The target is a WYL domain-containing protein from Planctomycetota.

Target sequence: MSQATTHKRQAPSKSKRHQTPRQKLSLAMHDPDRWVCHITYQDRTGKRTTRLISPIRWAAKQRNLLALCISRGGPRQFTITGIESVELVKASDVLMGDSSVEEMGVTRHA

Starting minibinder sequence: SEEEAEADLRELERLERELARLKRELGSRAGRLAFFLTLIRALRLRIEMGRKGLPGFTDESNREFFRRIVQ

All structures and binding outcomes described here are computer predictions, not measurements.

## Mutant 1: G27D

Gly27 lies in a binder loop and makes no lasting contact with the target. What does G27D do by placing a negative charge there?

The mutation is predicted to improve binding. Asp27 forms a salt bridge with Arg108 in the target's C-terminal tail. The binder's Arg32 also picks up target Met96, while its Phe36 trades target Ile70 for Ser100 and Val101. The charge pair probably helps by tethering the tail. This mutant becomes the current lead.

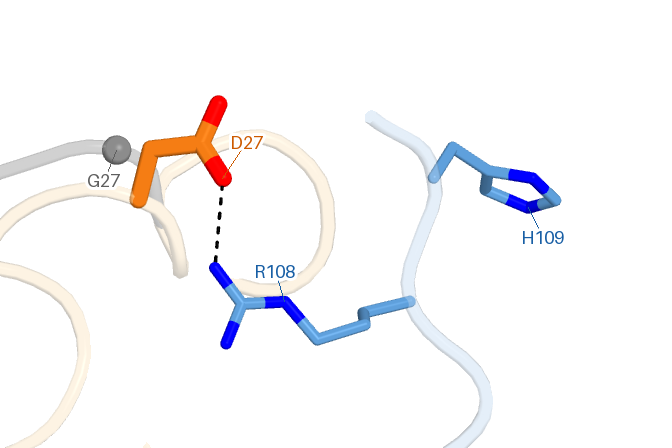
G27D near target Arg108 and His109, with the old residue in gray, the new side chain in orange and the target's residues in blue. In every panel, a dashed line is a polar contact in that particular model; the text goes by what most predictions agree on, which may be fewer bonds.

## Mutant 2: L37A

Leu37, in the binder's second helix, rests against Asp33 in a target loop. How does the design respond when L37A trims it to a methyl group?

Predicted binding is sharply reduced, and the binder no longer has a reliable placement on the target. Leucine's bulk may be needed to fill the space beside the loop and keep the helix seated. The lead keeps Leu37.

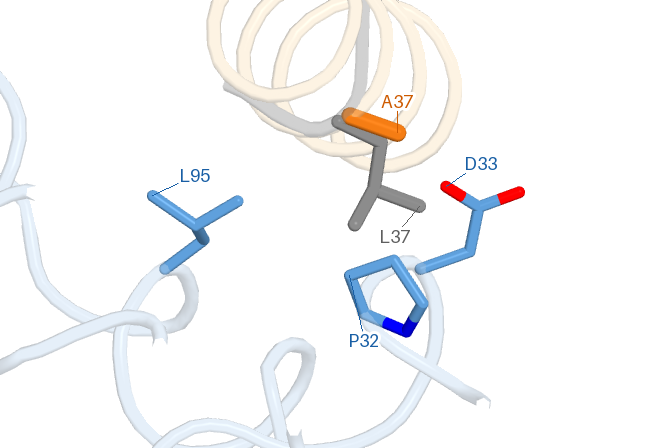
L37A with target Pro32, Asp33 and Leu95.

## Mutant 3: V70L

Near the end of the binder's third helix, Val70 touches target Val106 and shares a backbone hydrogen bond with Thr107. What follows from lengthening the side chain with V70L?

The modelled interface deteriorates. Leu70 keeps both interactions, but the binder's Arg32 moves away from target Met96 and Arg108. The larger side chain may nudge the tail into a poorer position, though the evidence is indirect. Valine stays.

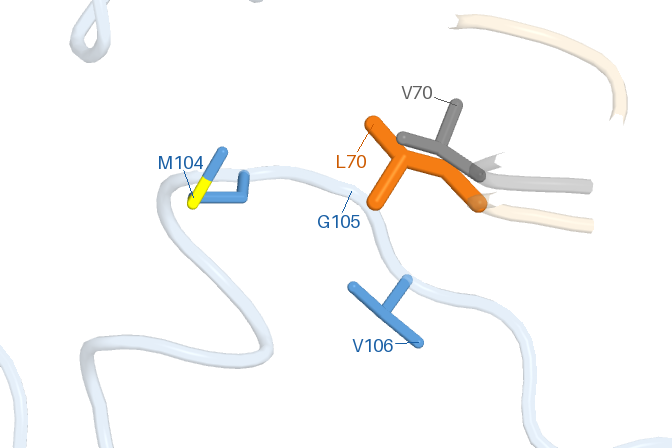
V70L beside target Met104, Gly105 and Val106.

## Mutant 4: V70I

V70I also adds a carbon to the binder's Val70, but retains its branch close to the backbone. How does that shape fare against target Val106 and Thr107?

It too is predicted to impair binding. Both interactions persist, the binder's Arg51 gains contact with target Arg57, and its Arg32 again leaves target Arg108. Separating that last pair of like charges should help, so the contacts give no clear explanation. Both mutants suggest that extra bulk is unwelcome here, and the current lead is unchanged.

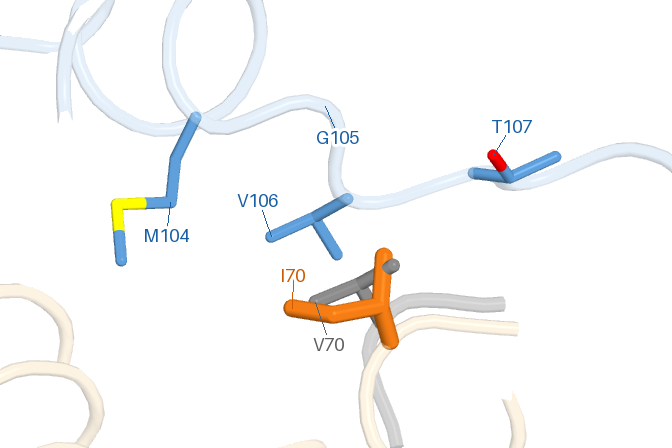
V70I beside target Met104, Gly105, Val106 and Thr107.

## Mutant 5: L43S

Leu43, in the binder's second helix, makes a hydrophobic contact with Leu68 on a target strand. What happens when L43S substitutes a small, polar side chain?

The modelled interface improves greatly. Ser43 still touches Leu68, and the binder's Phe36 regains target Ile70. Meanwhile, the binder's Phe35 and Phe36 release target Val106, and the salt bridge from its Asp27 to target Arg108 disappears. A smaller residue plausibly lets the helix settle against the folded body of the target, with less reliance on the tail. Carrying both G27D and L43S, this mutant is now the current lead.

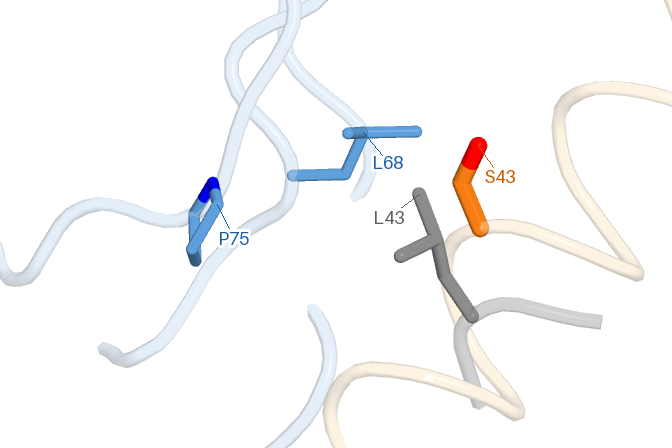
L43S with target Leu68 and Pro75.

## Mutant 6: R63A

Arg63, in the binder's third helix, only grazes target Gly73, Gly74 and Pro75. What is the effect of removing its length and charge with R63A?

Predicted binding falls steeply. Ala63 retains just a faint contact with Pro75, while the binder's Phe35, Val70 and Gln71 engage Val106 and Thr107 in the target's tail. So little direct contact is lost that the cause is uncertain, but arginine may support the binder's own fold or charge balance. The mutation is dropped.

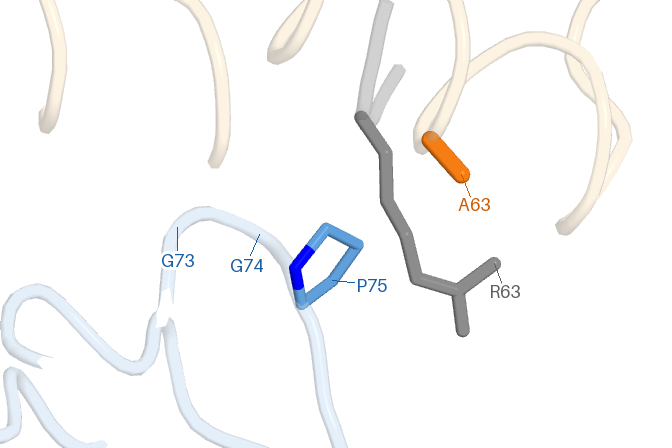
R63A near target Gly73, Gly74 and Pro75.

## Mutant 7: R44L

From the binder's second helix, Arg44 hydrogen-bonds to target Ser54 and to the backbone of Met29 and Pro55, while lying against Pro32 and Ile56. What does the hydrophobic replacement R44L do in this setting?

It is predicted to impair binding severely, leaving no trustworthy bound arrangement. Leucine has neither arginine's reach nor its hydrogen-bond donors. It probably leaves the target's backbone carbonyls without a partner and removes an anchor that orients the helix. Arg44 is retained.

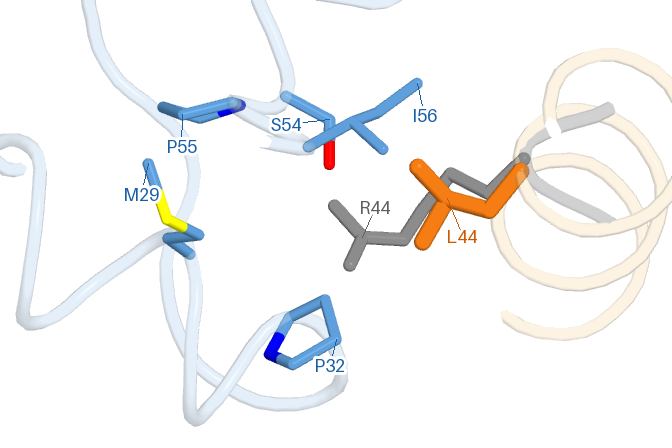
R44L, laid onto the earlier design's pose, with target Met29, Pro32, Ser54, Pro55 and Ile56.

## Mutant 8: F57Y

Phe57 sits in a binder loop and has no persistent target contact. How does adding a hydroxyl through F57Y affect the complex?

The modelled interface deteriorates markedly, although Tyr57 also stays clear of the target. The binder's Phe36 loses target Ile70, its Ile47 loses Ile56, and its Glu48 loses a salt bridge to target Arg57. Binder Leu26, Asp27 and Phe35 take up contacts with the tail instead. The hydroxyl may disturb the binder's internal packing and alter how its helices meet the target. The lead keeps phenylalanine.

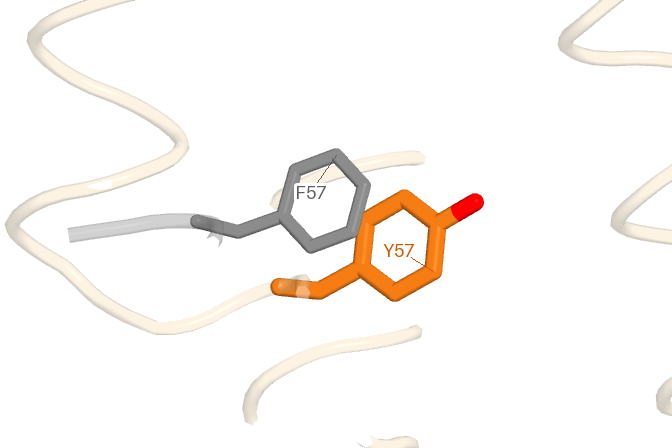
F57Y, with no target residue close enough to be drawn.

## Mutant 9: L33F

Leu33, early in the binder's second helix, nestles against target Ala91, Ser92 and Leu95. What comes of putting an aromatic ring there with L33F?

Predicted binding is much reduced. Phe33 keeps those neighbors and adds target Met96, but farther along the helix the binder's Glu48 loses its salt bridge to target Arg57. The ring may tilt the helix, gaining a contact at one end at the expense of the other. Leu33 stays.

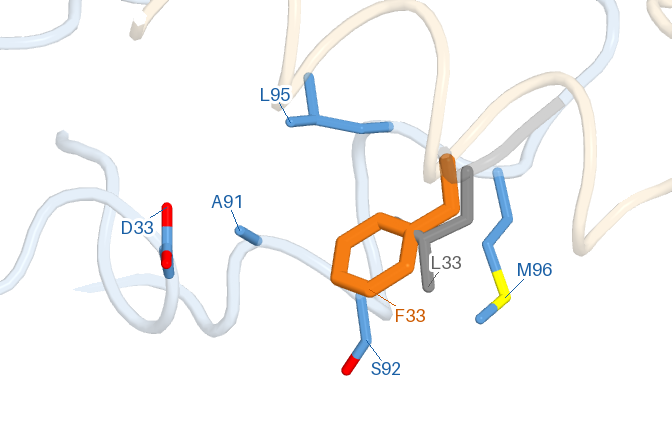
L33F with target Asp33, Ala91, Ser92, Leu95 and Met96.

## Mutant 10: F66A

Phe66 extends from the binder's third helix to target Leu68, Gly73 and Met104. What is the result of removing its ring with F66A?

A large loss of binding is predicted. Ala66 merely brushes target Gly73, Gly74 and Pro75, and no longer reaches Leu68 or Met104. Glycine has no side chain, so a broad ring can lie close against it while covering a nearby leucine. Alanine probably leaves that surface poorly covered, and it is not carried forward.

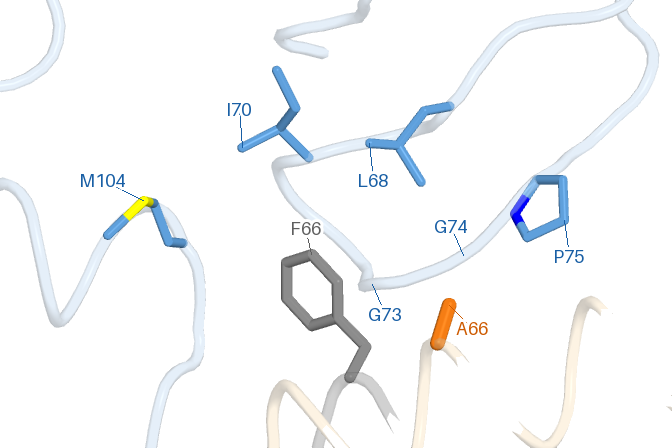
F66A with target Leu68, Ile70, Gly73, Gly74, Pro75 and Met104.

## Mutant 11: S61E

Ser61, near the start of the binder's third helix, has no steady partner on the target. What does S61E do by introducing glutamate?

Predicted binding is improved. Glu61 has no steady partner either, so the contacts do not account for the gain. Glutamate favors helices more than serine does, and its negative charge suits a helix's first turn, so it may stabilize the binder. S61E joins G27D and L43S in the current lead.

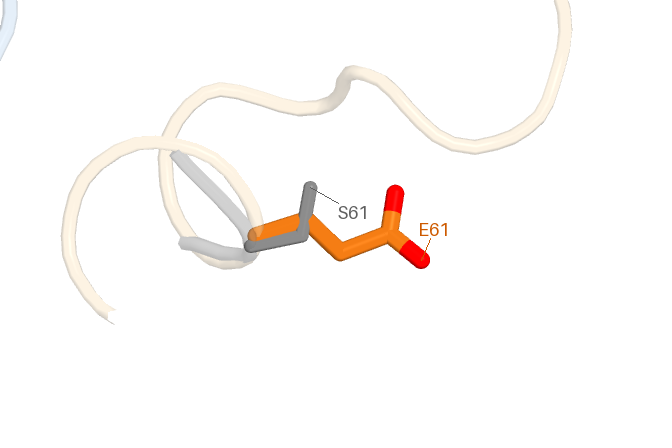
S61E, with no target residue near enough to be shown.

## Mutant 12: E64D

Glu64, in the same binder helix, also lacks a lasting target contact. E64D preserves the charge but shortens the side chain by one carbon; how does the design fare?

The mutation is predicted to impair binding substantially. Asp64 likewise stays away from the target, and no change in contacts explains the loss. Aspartate is a poorer helix former and may destabilize the segment that presents the binder's Phe66. Glutamate is kept.

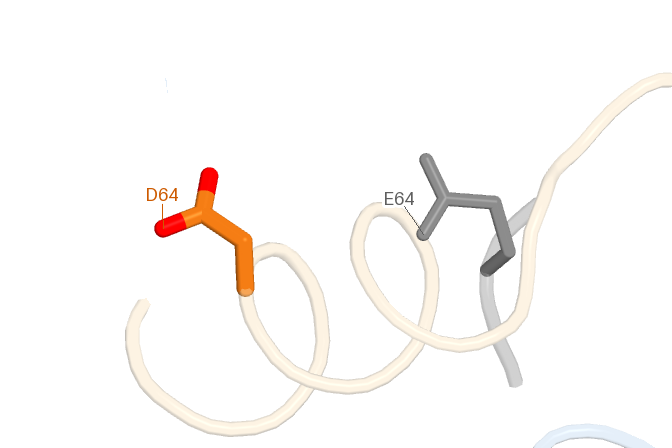
E64D, with the old binder laid onto the new pose and no target residue close enough to be drawn.

## Mutant 13: R51A

Arg51, late in the binder's second helix, leans on Leu66 in a target strand. What happens when R51A cuts it back?

The modelled interface deteriorates badly, and the binder shifts on the target. Ala51 loses Leu66 and only skims target Arg57. The long hydrocarbon stem of arginine probably acts as a packing surface that holds this end of the helix in place. The current lead stands.

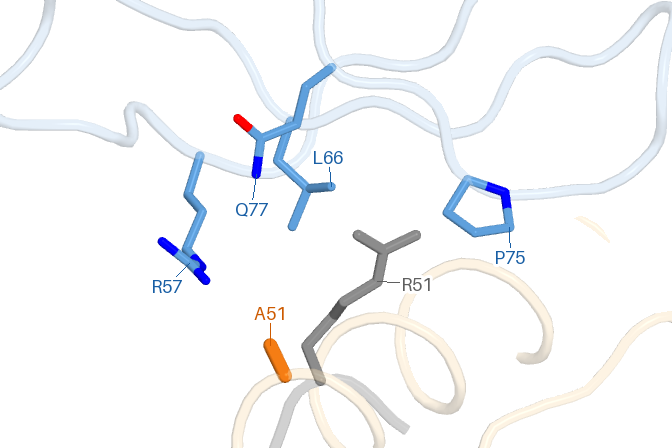
R51A with target Arg57, Leu66, Pro75 and Gln77.

## Mutant 14: F36Q

Phe36, in the binder's second helix, sits among target Ile70, Ala91 and Val94. How does this patch respond to the polar amide introduced by F36Q?

Predicted binding drops drastically, and no dependable docking position emerges. The surrounding target side chains are nonpolar, so glutamine would give up much of the ring's hydrophobic surface and find few hydrogen-bond partners in return. Phe36 appears to be a main anchor and is retained.

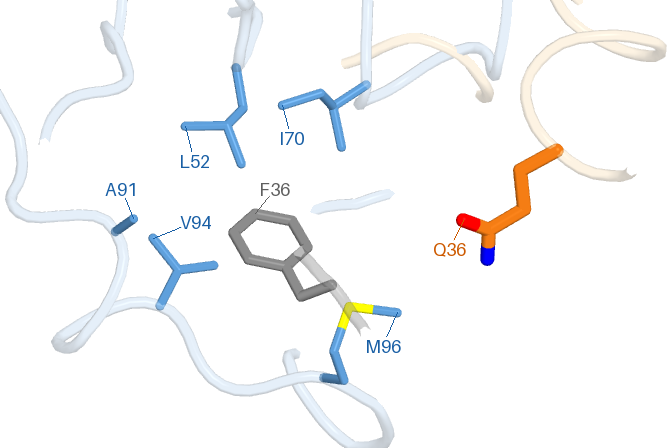
F36Q, laid onto the earlier design's pose, with target Leu52, Ile70, Ala91, Val94 and Met96.

## Mutant 15: L37I

The binder's Leu37 still rests against target Asp33. What does L37I do by moving the branch point while keeping the size?

Predicted binding is essentially unchanged. Ile37 maintains the contact with Asp33, and the binder's Leu33 gains one with target Ala91. Together with L37A, this suggests that the position needs aliphatic bulk more than an exact shape. With no clear gain, the current lead keeps leucine.

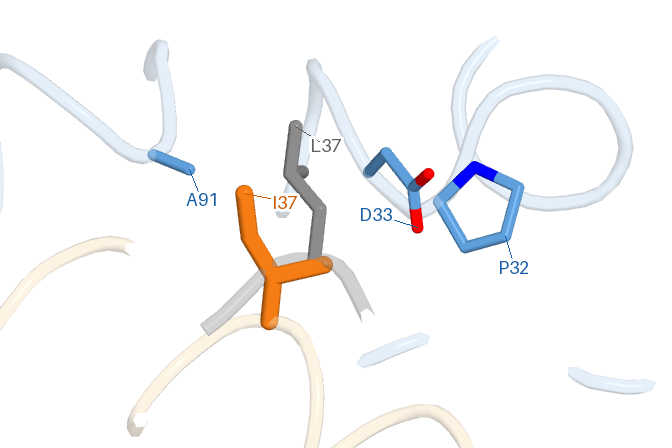
L37I with target Pro32, Asp33 and Ala91.

## Mutant 16: I47L

Ile47, in the binder's second helix, fits among Ile56, Leu66, Leu68 and Pro75 on the target's strands. What does the same exchange of isomers do in reverse, as I47L?

Here the modelled interface deteriorates sharply. Of those neighbors, Leu47 keeps only Pro75. The binder's Phe36 also loses target Ala91 and Val94, and its Ile40 loses Ile70, while its Lys23, Asp27 and Arg32 gain contacts toward the target's C-terminus. This pocket seems to select for shape, and a poor fit may unseat much of the helix. Isoleucine stays.

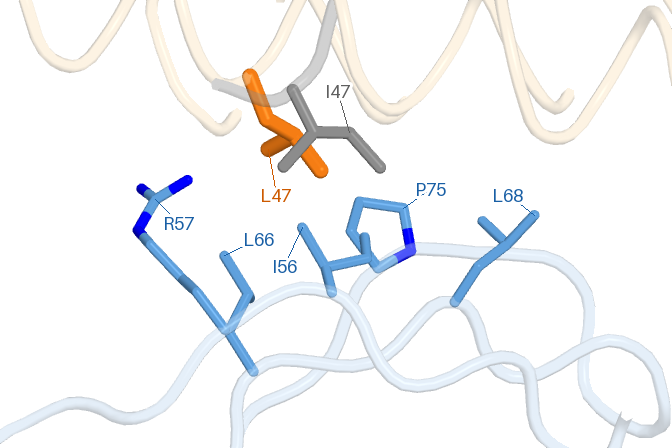
I47L with target Ile56, Arg57, Leu66, Leu68 and Pro75.

## Mutant 17: I47V

I47V keeps the branching of the binder's Ile47 but removes its terminal carbon. How does valine fare among target Ile56, Leu66, Leu68 and Pro75?

Predicted binding is strongly reduced. Val47 touches Ile56, Leu66 and Pro75 but falls short of Leu68. The binder's Ile40, Glu48 and Arg51 also lose contact with target Ile70, Ile56 and Leu66, respectively. The pocket apparently needs both isoleucine's branching and its length, since valine and leucine each supply only one. The mutation is not adopted.

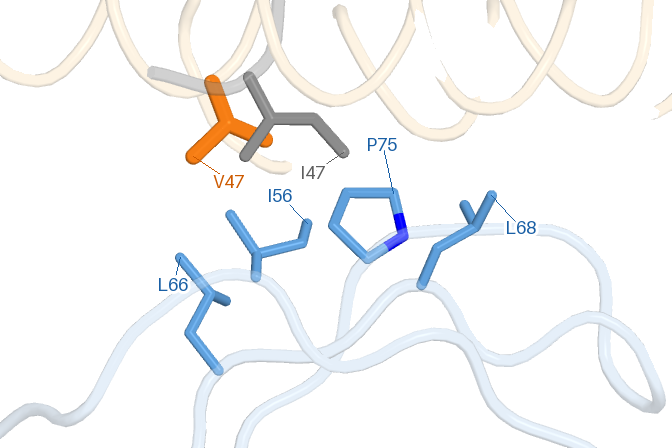
I47V with target Ile56, Leu66, Leu68 and Pro75.

## What the target wants from a binder

The best design overall is mutant 11, which combines G27D, L43S and S61E. Its interface is modelled with confidence, and it is predicted to bind far better than the starting design.

Final sequence: SEEEAEADLRELERLERELARLKRELDSRAGRLAFFLTLIRASRLRIEMGRKGLPGFTDEENREFFRRIVQ

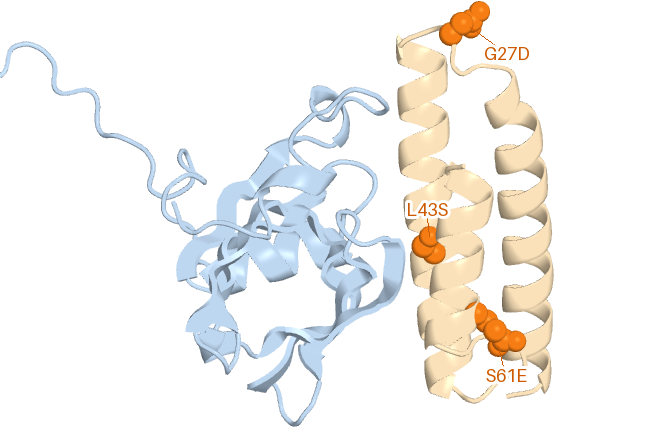
The final complex, with the target in pale blue, the binder in pale orange and side chains that differ from the start as orange spheres.

The predictions favor a binder whose second helix lies closely against the target's folded body. Its hydrophobic anchors are an aromatic Phe36 against target Ile70, Ala91 and Val94, and Ile47 in the pocket of target Ile56, Leu66, Leu68 and Pro75. The binder's Phe66 adds a ring over target Leu68 and Gly73. Between the helix's anchors, small serine suits position 43 much better than leucine. Position 37 takes leucine or isoleucine, and position 33 prefers leucine to phenylalanine.

The main polar anchor is the binder's Arg44, which bonds to target Ser54 and the backbone of Met29 and Pro55, while the long stem of its Arg51 covers target Leu66. Binder Arg41 and Glu48 pair with target Asp33 and Arg57, although neither they nor the binder's Ile40, which touches target Leu68 and Ile70, are tested by mutation. Where direct contact is faint or absent, the predictions favor Phe57, Glu61, Arg63 and Glu64 in the binder, possibly because they support its fold.

The changes to avoid are shrinking or reshaping the anchors, making position 36 polar, removing the hydrogen-bond donors at 44 and enlarging the binder's Val70. Contacts with the target's tail are an unreliable guide: Asp27 helps at first, but its salt bridge is absent from the final design, and several mutants that regain the tail are predicted to bind far worse.